The target was the death domain-containing protein of the sponge Amphimedon queenslandica: MESHLDSRPSLAELMREVCLTAEWHHIGVMLDLDPDKLNAIHHSTTSVSDKTSDMYKLWLDSKPQATRRQLVEVLESMDLNRKALDYKKYLKGKITSFA

The starting binder was a nanobody with this sequence: QVQLQESGGGLVQAGGSLRLSCAASGSIISINSVGWYRQAPGKQRELVAAILRTGITYYANSVKGRFTISRDNAANTVYLQMNSLKPEDTAVYYCNVKVRVSGFYTENYWGQGTQVTVSS

The two are predicted to dock like this:
């Protein structure tokens, strides 16, 4: 039951299903990402969408144990409940479709 | 079921300190995170600080550098140390505990709130 929650998301999945705006930096902090690298992303001249992608890529590249569950728990702990619920609904649909 | 016992609120002068406590008891499944929220009269409740089961912390910008959240896992208690208090910190403070029940389901438990009043 927990194997899919404890598995690694793809960058494409995150960008499609967990769309971020102003929250990307705080989420990066809560995912325990390197503060200096987060600050470099923050001060870049890229769009918010590009910064979000860079933060997710940093997470996936620097944390070999990155899991979908970790992101859900971060979203909930930051009171981003709609995003957490929508992502959980996506994950449930993905799992119940396969044997 | 989880029961929460909040303590540590009160009246303090600006620049002062208070330490809030939130003790959890009852039917405890693994606690995912603990958060402190506050609500001033006429305002929406806002998240002030949170601590994950991993120990990673979050702070609202308005309190960063002044407030510290910490956890005593043996006592099943979370603290909010509030330093350099300002009149703007006056609010009812609520403890929130998030508990994973199974799979996708997370339950939220709320304390009854404790008043913090900061006089100028």

The site lay mostly on target helices. His26, Val29 and Met30 adjoined the loop residue Asp32, an acid-rich stretch ran from Glu73 to Asp79 with Arg69 nearby, and Leu5 joined Lys88, Leu91, Lys92 and Ile95 in a patch rich in hydrocarbon. The binder's CDR2 covered target Met30, its framework met target Met78 and Asp79, and its CDR3 placed Phe104 on the hydrocarbon patch. Residues are numbered sequentially along each chain, without an antibody scheme. Every structure and binding effect described here was computed rather than measured.

The first mutant, with tyrosine in place of Leu52 and arginine in place of Lys98, was predicted to bind far worse than the starting binder. Leu52 in CDR2 had rested on target Met30, and Lys98 in CDR3 on target Glu76. The mutant had no reliable pose from which to read new contacts. Arginine preserved the positive charge, so the bulky ring at 52 seemed the likelier cause, but the two replacements were not separated.

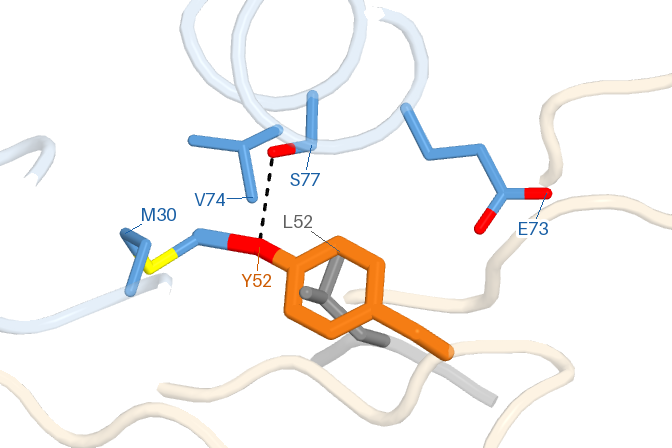
Tyrosine in place of binder Leu52, with the old side chain gray, the new one orange, and target Met30, Glu73, Val74 and Ser77 blue. Dashes in these pictures mark polar contacts in a single prediction; the description keeps to bonds found in a majority of the models.

With glycine in place of Arg53 and histidine in place of Tyr105, predicted affinity fell far below that of the start. Arg53 in CDR2 had formed a salt bridge with target Glu73, and Tyr105 in CDR3 a hydrogen bond with target Lys92. No dependable complex emerged. Glycine cannot make that salt bridge and also loosens a loop, either of which could have contributed.

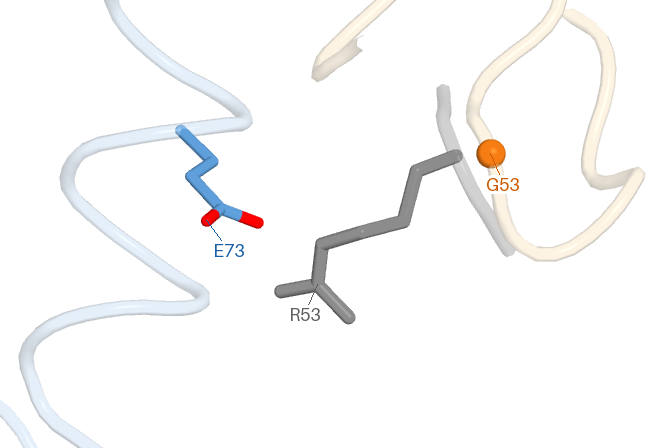
Glycine in place of binder Arg53, beside target Glu73.

Arginine in place of Asn32, together with tyrosine in place of Arg100, also ranked far worse than the start. Asn32 in CDR1 had lain against target Glu73, while Arg100 in CDR3 had touched target Arg69 despite their shared positive charge. On paper, the pair offered a salt bridge and removed a repulsion, yet the mutant could not be placed with confidence. Charge alone was a poor guide here.

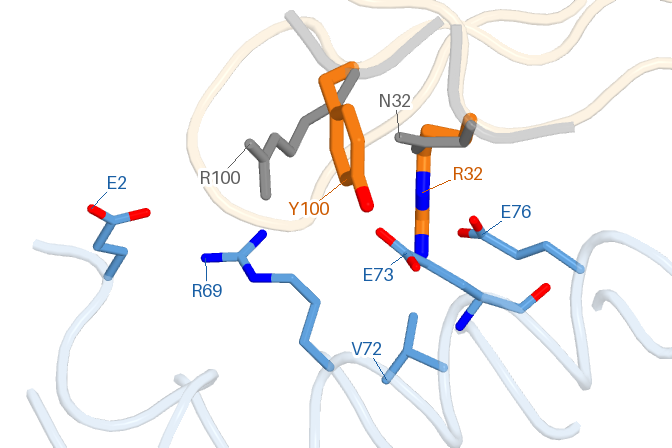
Tyrosine in place of binder Arg100 and arginine in place of Asn32, laid onto the earlier pose near target Arg69, Glu73 and Glu76.

A mutant with leucine in place of Asn32 and tryptophan in place of Tyr58 ranked about level with the start, which remained the best design so far. Leucine kept the contact with target Glu73. In CDR2, Tyr58 had touched target His26, Met30 and Met78; tryptophan traded Met78 for Val29 and hydrogen-bonded to His26. The binder shifted, and its Lys98 gained a salt bridge to target Asp79, but its Leu47, Arg100 and Phe104 lost touch with target Met78, Arg69 and Leu91, respectively. Gains and losses apparently cancelled.

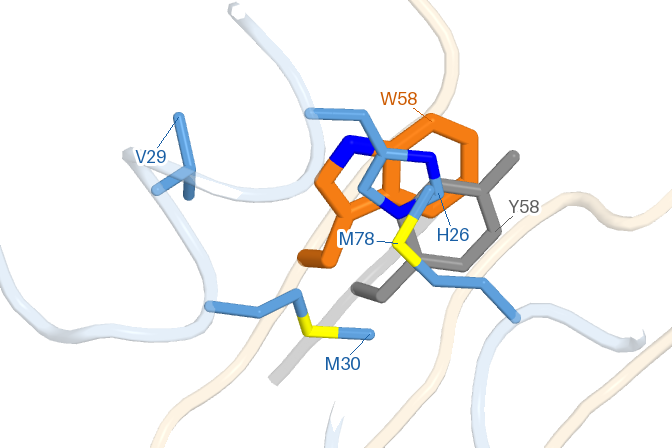
Tryptophan in place of binder Tyr58, among target His26, Val29, Met30 and Met78.

Asparagine in place of Ile56 and aspartate in place of Gly103 raised predicted affinity over the start. In CDR2, Ile56 had touched target Met30 and Asp32, and asparagine retained only Met30. In CDR3, Gly103 had merely grazed target Leu5 and Arg69, whereas aspartate leaned on the leucine and formed a salt bridge with the arginine. Binder Leu52 also reached target Ser77. The new charge pair was a plausible source of the gain, though it was not tested alone. Both replacements were carried forward.

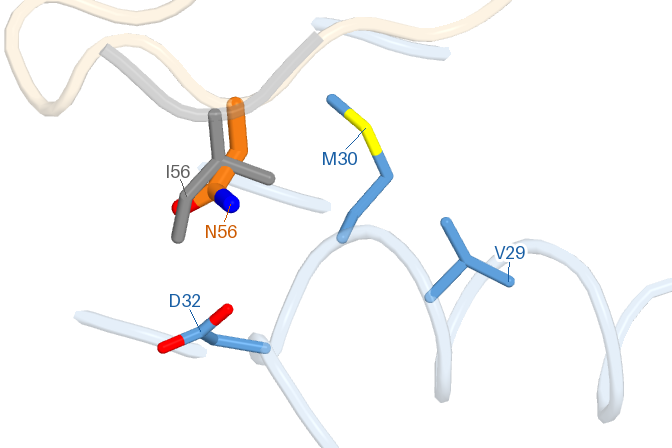
Asparagine in place of binder Ile56, near target Val29, Met30 and Asp32.

Phenylalanine in place of Leu52, with lysine in place of Thr106, was predicted to bind far worse than this new best design. Leu52 had contacted target Met30 and Ser77, and Thr106 in CDR3 had hydrogen-bonded to target Glu76. The mutant's pose was too uncertain to interpret. A ring at 52 had again accompanied a large loss, although lysine might also have been a poor substitute for threonine's short hydrogen-bonding side chain.

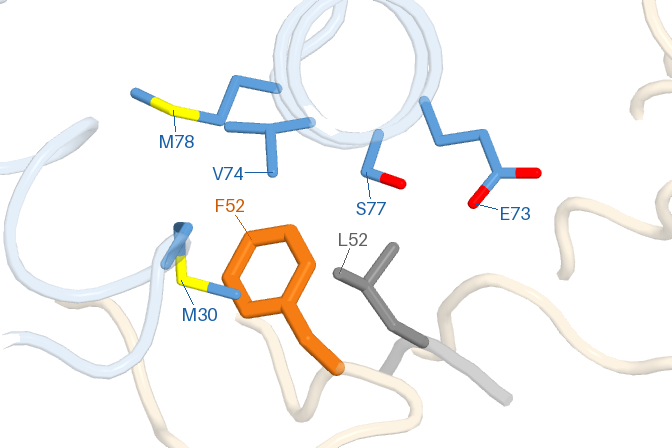
Phenylalanine in place of binder Leu52, with target Met30, Glu73, Val74, Ser77 and Met78.

The next mutant carried aspartate in place of Ser33 and glycine in place of Thr57, and its predicted affinity fell steeply. Ser33 in CDR1 had only brushed target Ser77, as Thr57 in CDR2 had target Val29 and Met30. No trustworthy pose was found, and such faint contacts did not explain the loss. An added acid near target Glu73, or a more flexible CDR2, might have been responsible.

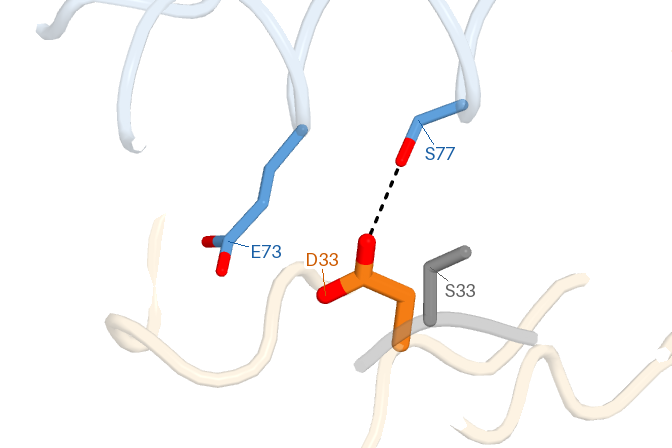
Aspartate in place of binder Ser33, near target Glu73 and Ser77.

With alanine in place of Thr57 and tryptophan in place of Phe104, the nanobody was predicted to bind better, and it became the best design so far. Position 57 stayed at the fringe of target Val29 and Met30. Tryptophan covered the same target residues as phenylalanine, namely Leu5, Lys88, Leu91, Lys92 and Ile95, and recovered a backbone hydrogen bond to Lys88 seen in the starting complex. Binder Leu52 lost contact with target Ser77. The larger ring probably covered the patch more fully, since lysine's carbon chain also offers nonpolar surface, but alanine may have shared in the gain.

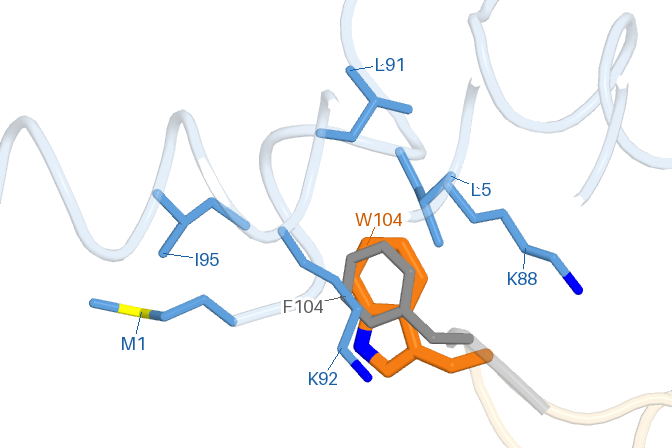
Tryptophan in place of binder Phe104, among target Leu5, Lys88, Leu91, Lys92 and Ile95.

Valine in place of Leu52 and leucine in place of Asp103 left predicted affinity essentially unchanged, and neither was kept. Valine still rested on target Met30. Leucine at 103 gave up the contact with target Leu5 and exchanged the salt bridge to target Arg69 for a backbone hydrogen bond. Elsewhere, binder Asn32 and Asn56 gained hydrogen bonds to target Glu73 and Asp32, respectively. The salt bridge thus appeared dispensable, perhaps because these bonds compensated.

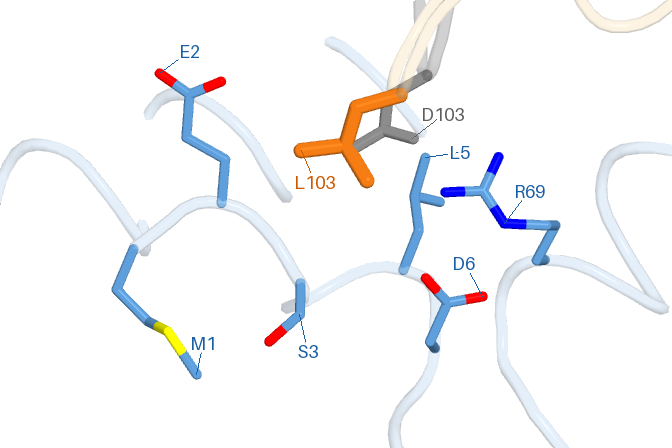
Leucine in place of binder Asp103, near target Ser3, Leu5 and Arg69.

Threonine in place of Ile28, combined with valine in place of Tyr105, ranked better, and both replacements were kept. Neither position, in CDR1 and CDR3 respectively, held a steady target contact before or after; the early hydrogen bond from binder Tyr105 to target Lys92 had already faded. The contacts did not explain this improvement.

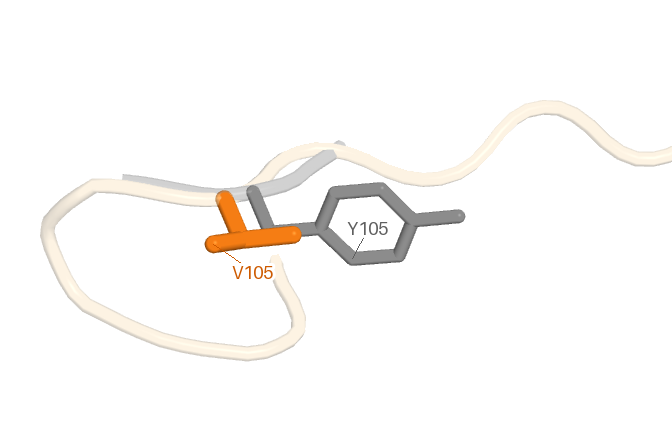
Valine in place of binder Tyr105, with no target residue close enough to be drawn.

A mutant bearing aspartate in place of Asn32 and phenylalanine in place of Leu52 ranked far worse than the best design so far. Where neutral asparagine had touched target Glu73, two negative charges now sat close together. Phenylalanine reached beyond target Met30 to Glu73 and Ser77. The pose shifted: framework Tyr37 and Leu47 left target Asp79 and Met78 for Ser77, and binder Arg53 approached the likewise positive target Arg69. Repulsion and crowding could both have displaced the binder.

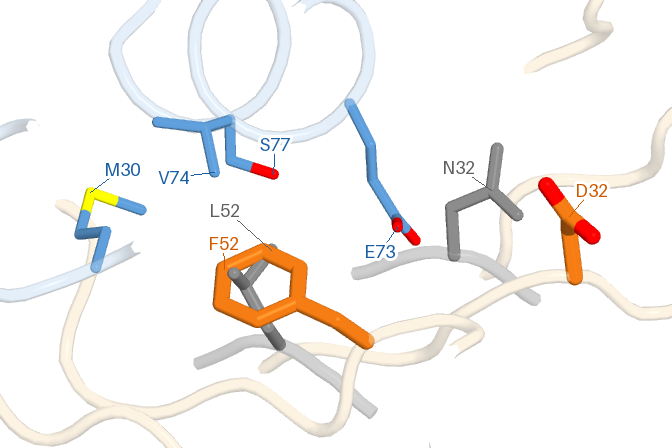
Phenylalanine in place of binder Leu52 and aspartate in place of Asn32, near target Met30, Glu73, Val74 and Ser77.

Methionine in place of Ala50 and isoleucine in place of Asn56 brought a large fall in predicted affinity. Ala50 in CDR2 had scarcely reached target Met30 and Ser77, and methionine pressed against both. By this stage binder Asn56 hydrogen-bonded to target Asp32; isoleucine still touched Met30 and Asp32 but could not supply that bond. Binder Lys98 gained a salt bridge to target Asp79, while framework Leu47 lost target Met78 and Asp79. Extra bulk at 50 may have pushed the framework away.

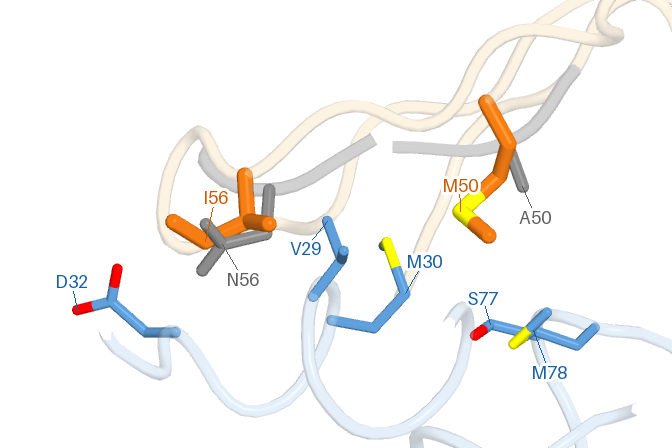
Isoleucine in place of binder Asn56 and methionine in place of Ala50, with target Met30, Asp32, Ser77 and Met78.

At the same positions, leucine in place of Ala50 and tyrosine in place of Asn56 were also predicted to bind far worse. This time no credible pose remained. Both mutants had enlarged the small alanine facing target Met30 and Ser77 and removed the amide bonded to target Asp32, so the two explanations could not be told apart.

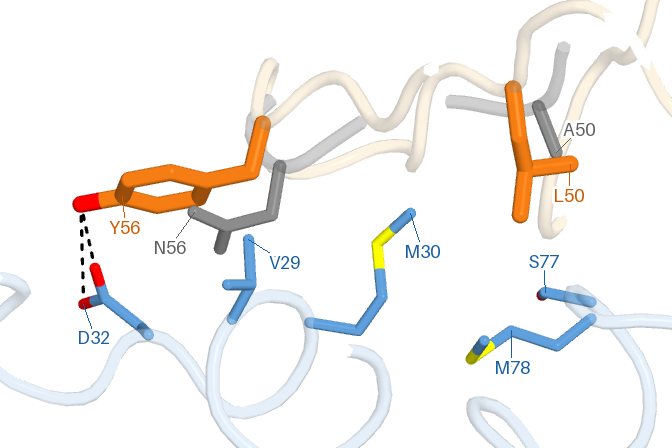
Tyrosine in place of binder Asn56 and leucine in place of Ala50, with target Met30, Asp32, Ser77 and Met78.

Isoleucine in place of Leu52, paired with glycine in place of Asn56, ranked worse. Isoleucine maintained the contact with target Met30, but glycine hardly reached that residue and lost target Asp32 altogether. The missing asparagine side chain was the more visible explanation, although isoleucine's different branching might have mattered too.

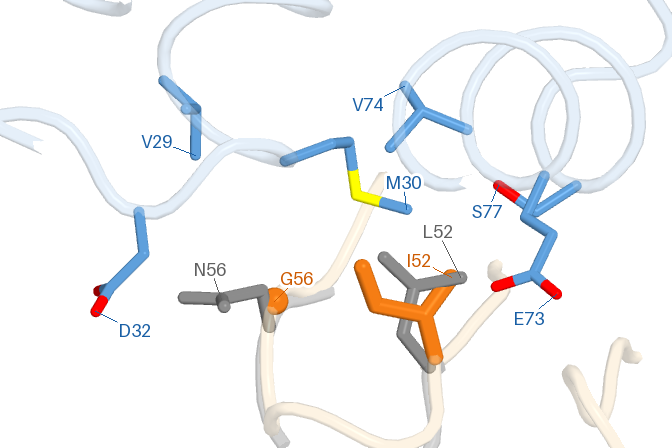
Isoleucine in place of binder Leu52 and glycine in place of Asn56, near target Met30, Asp32, Glu73 and Ser77.

With methionine in place of Leu52 and proline in place of Thr106, predicted affinity fell. Methionine spread from target Met30 onto Glu73, Val74 and Ser77. Proline stayed against target Glu76 but lacked threonine's hydrogen bond, and it may have constrained CDR3. The wider contact at 52 either did not help or was outweighed.

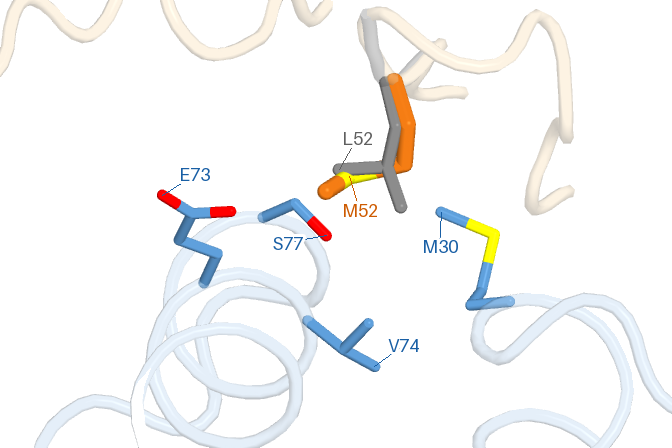
Methionine in place of binder Leu52, among target Met30, Glu73, Val74 and Ser77.

A mutant with threonine in place of Ser33 and phenylalanine in place of Tyr59 was predicted to bind worse. Threonine made fuller contact with target Ser77 than serine had, position 59 in CDR2 still only skimmed target His26, and binder Arg100 gained a salt bridge to target Glu76. These apparent gains did not account for the decline.

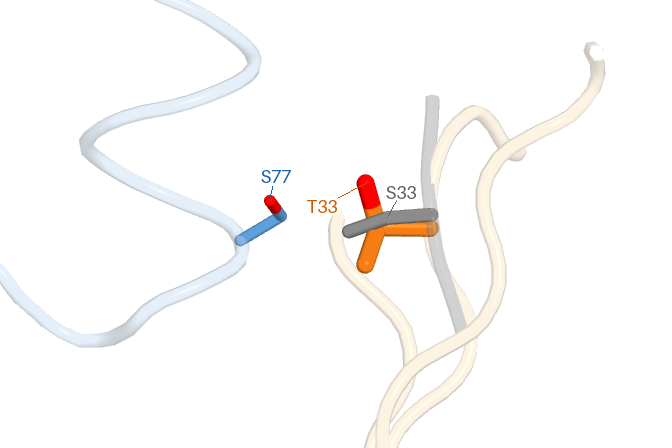
Threonine in place of binder Ser33, beside target Ser77.

The best design overall carried Thr28, Asn56, Ala57, Asp103, Trp104 and Val105: QVQLQESGGGLVQAGGSLRLSCAASGSTISINSVGWYRQAPGKQRELVAAILRTGNAYYANSVKGRFTISRDNAANTVYLQMNSLKPEDTAVYYCNVKVRVSDWVTENYWGQGTQVTVSS

It ranked far better than the start, and its interface was predicted with moderate confidence. In that complex, binder Asp103 also hydrogen-bonded to target Ser3, and framework Lys64 to target His26.

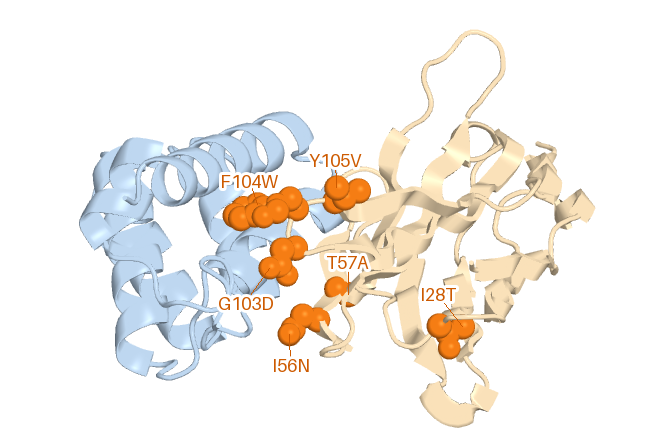
The whole final complex, with the target pale blue, the binder pale orange, and side chains that differ from the start as orange spheres.

Against this target, the predictions favored a large aromatic residue at binder position 104, on the patch around target Leu91 and Ile95. Nearby, the best design paired aspartate at 103 with target Arg69, though leucine was tolerated in one combination, and hydrogen-bonded threonine at 106 to target Glu76. Around target Met30, the favored binder residues were a small one at 50, a modest aliphatic one at 52, asparagine at 56 within reach of target Asp32, and an aromatic one at 58. Framework Tyr37 and Leu47 held target Asp79 and Met78, while binder Lys98 lay against target Glu76 and Ser77.

The predictions disfavored binders with rings at 52, bulk at 50, acids at 32 or 33 near target Glu73, glycine at 53, 56 or 57, or the loss of Thr106. Because every replacement came with a partner, these preferences were inferences from pairs, strongest where a pattern recurred. Adding contacts or opposite charges was not in itself enough to raise predicted affinity.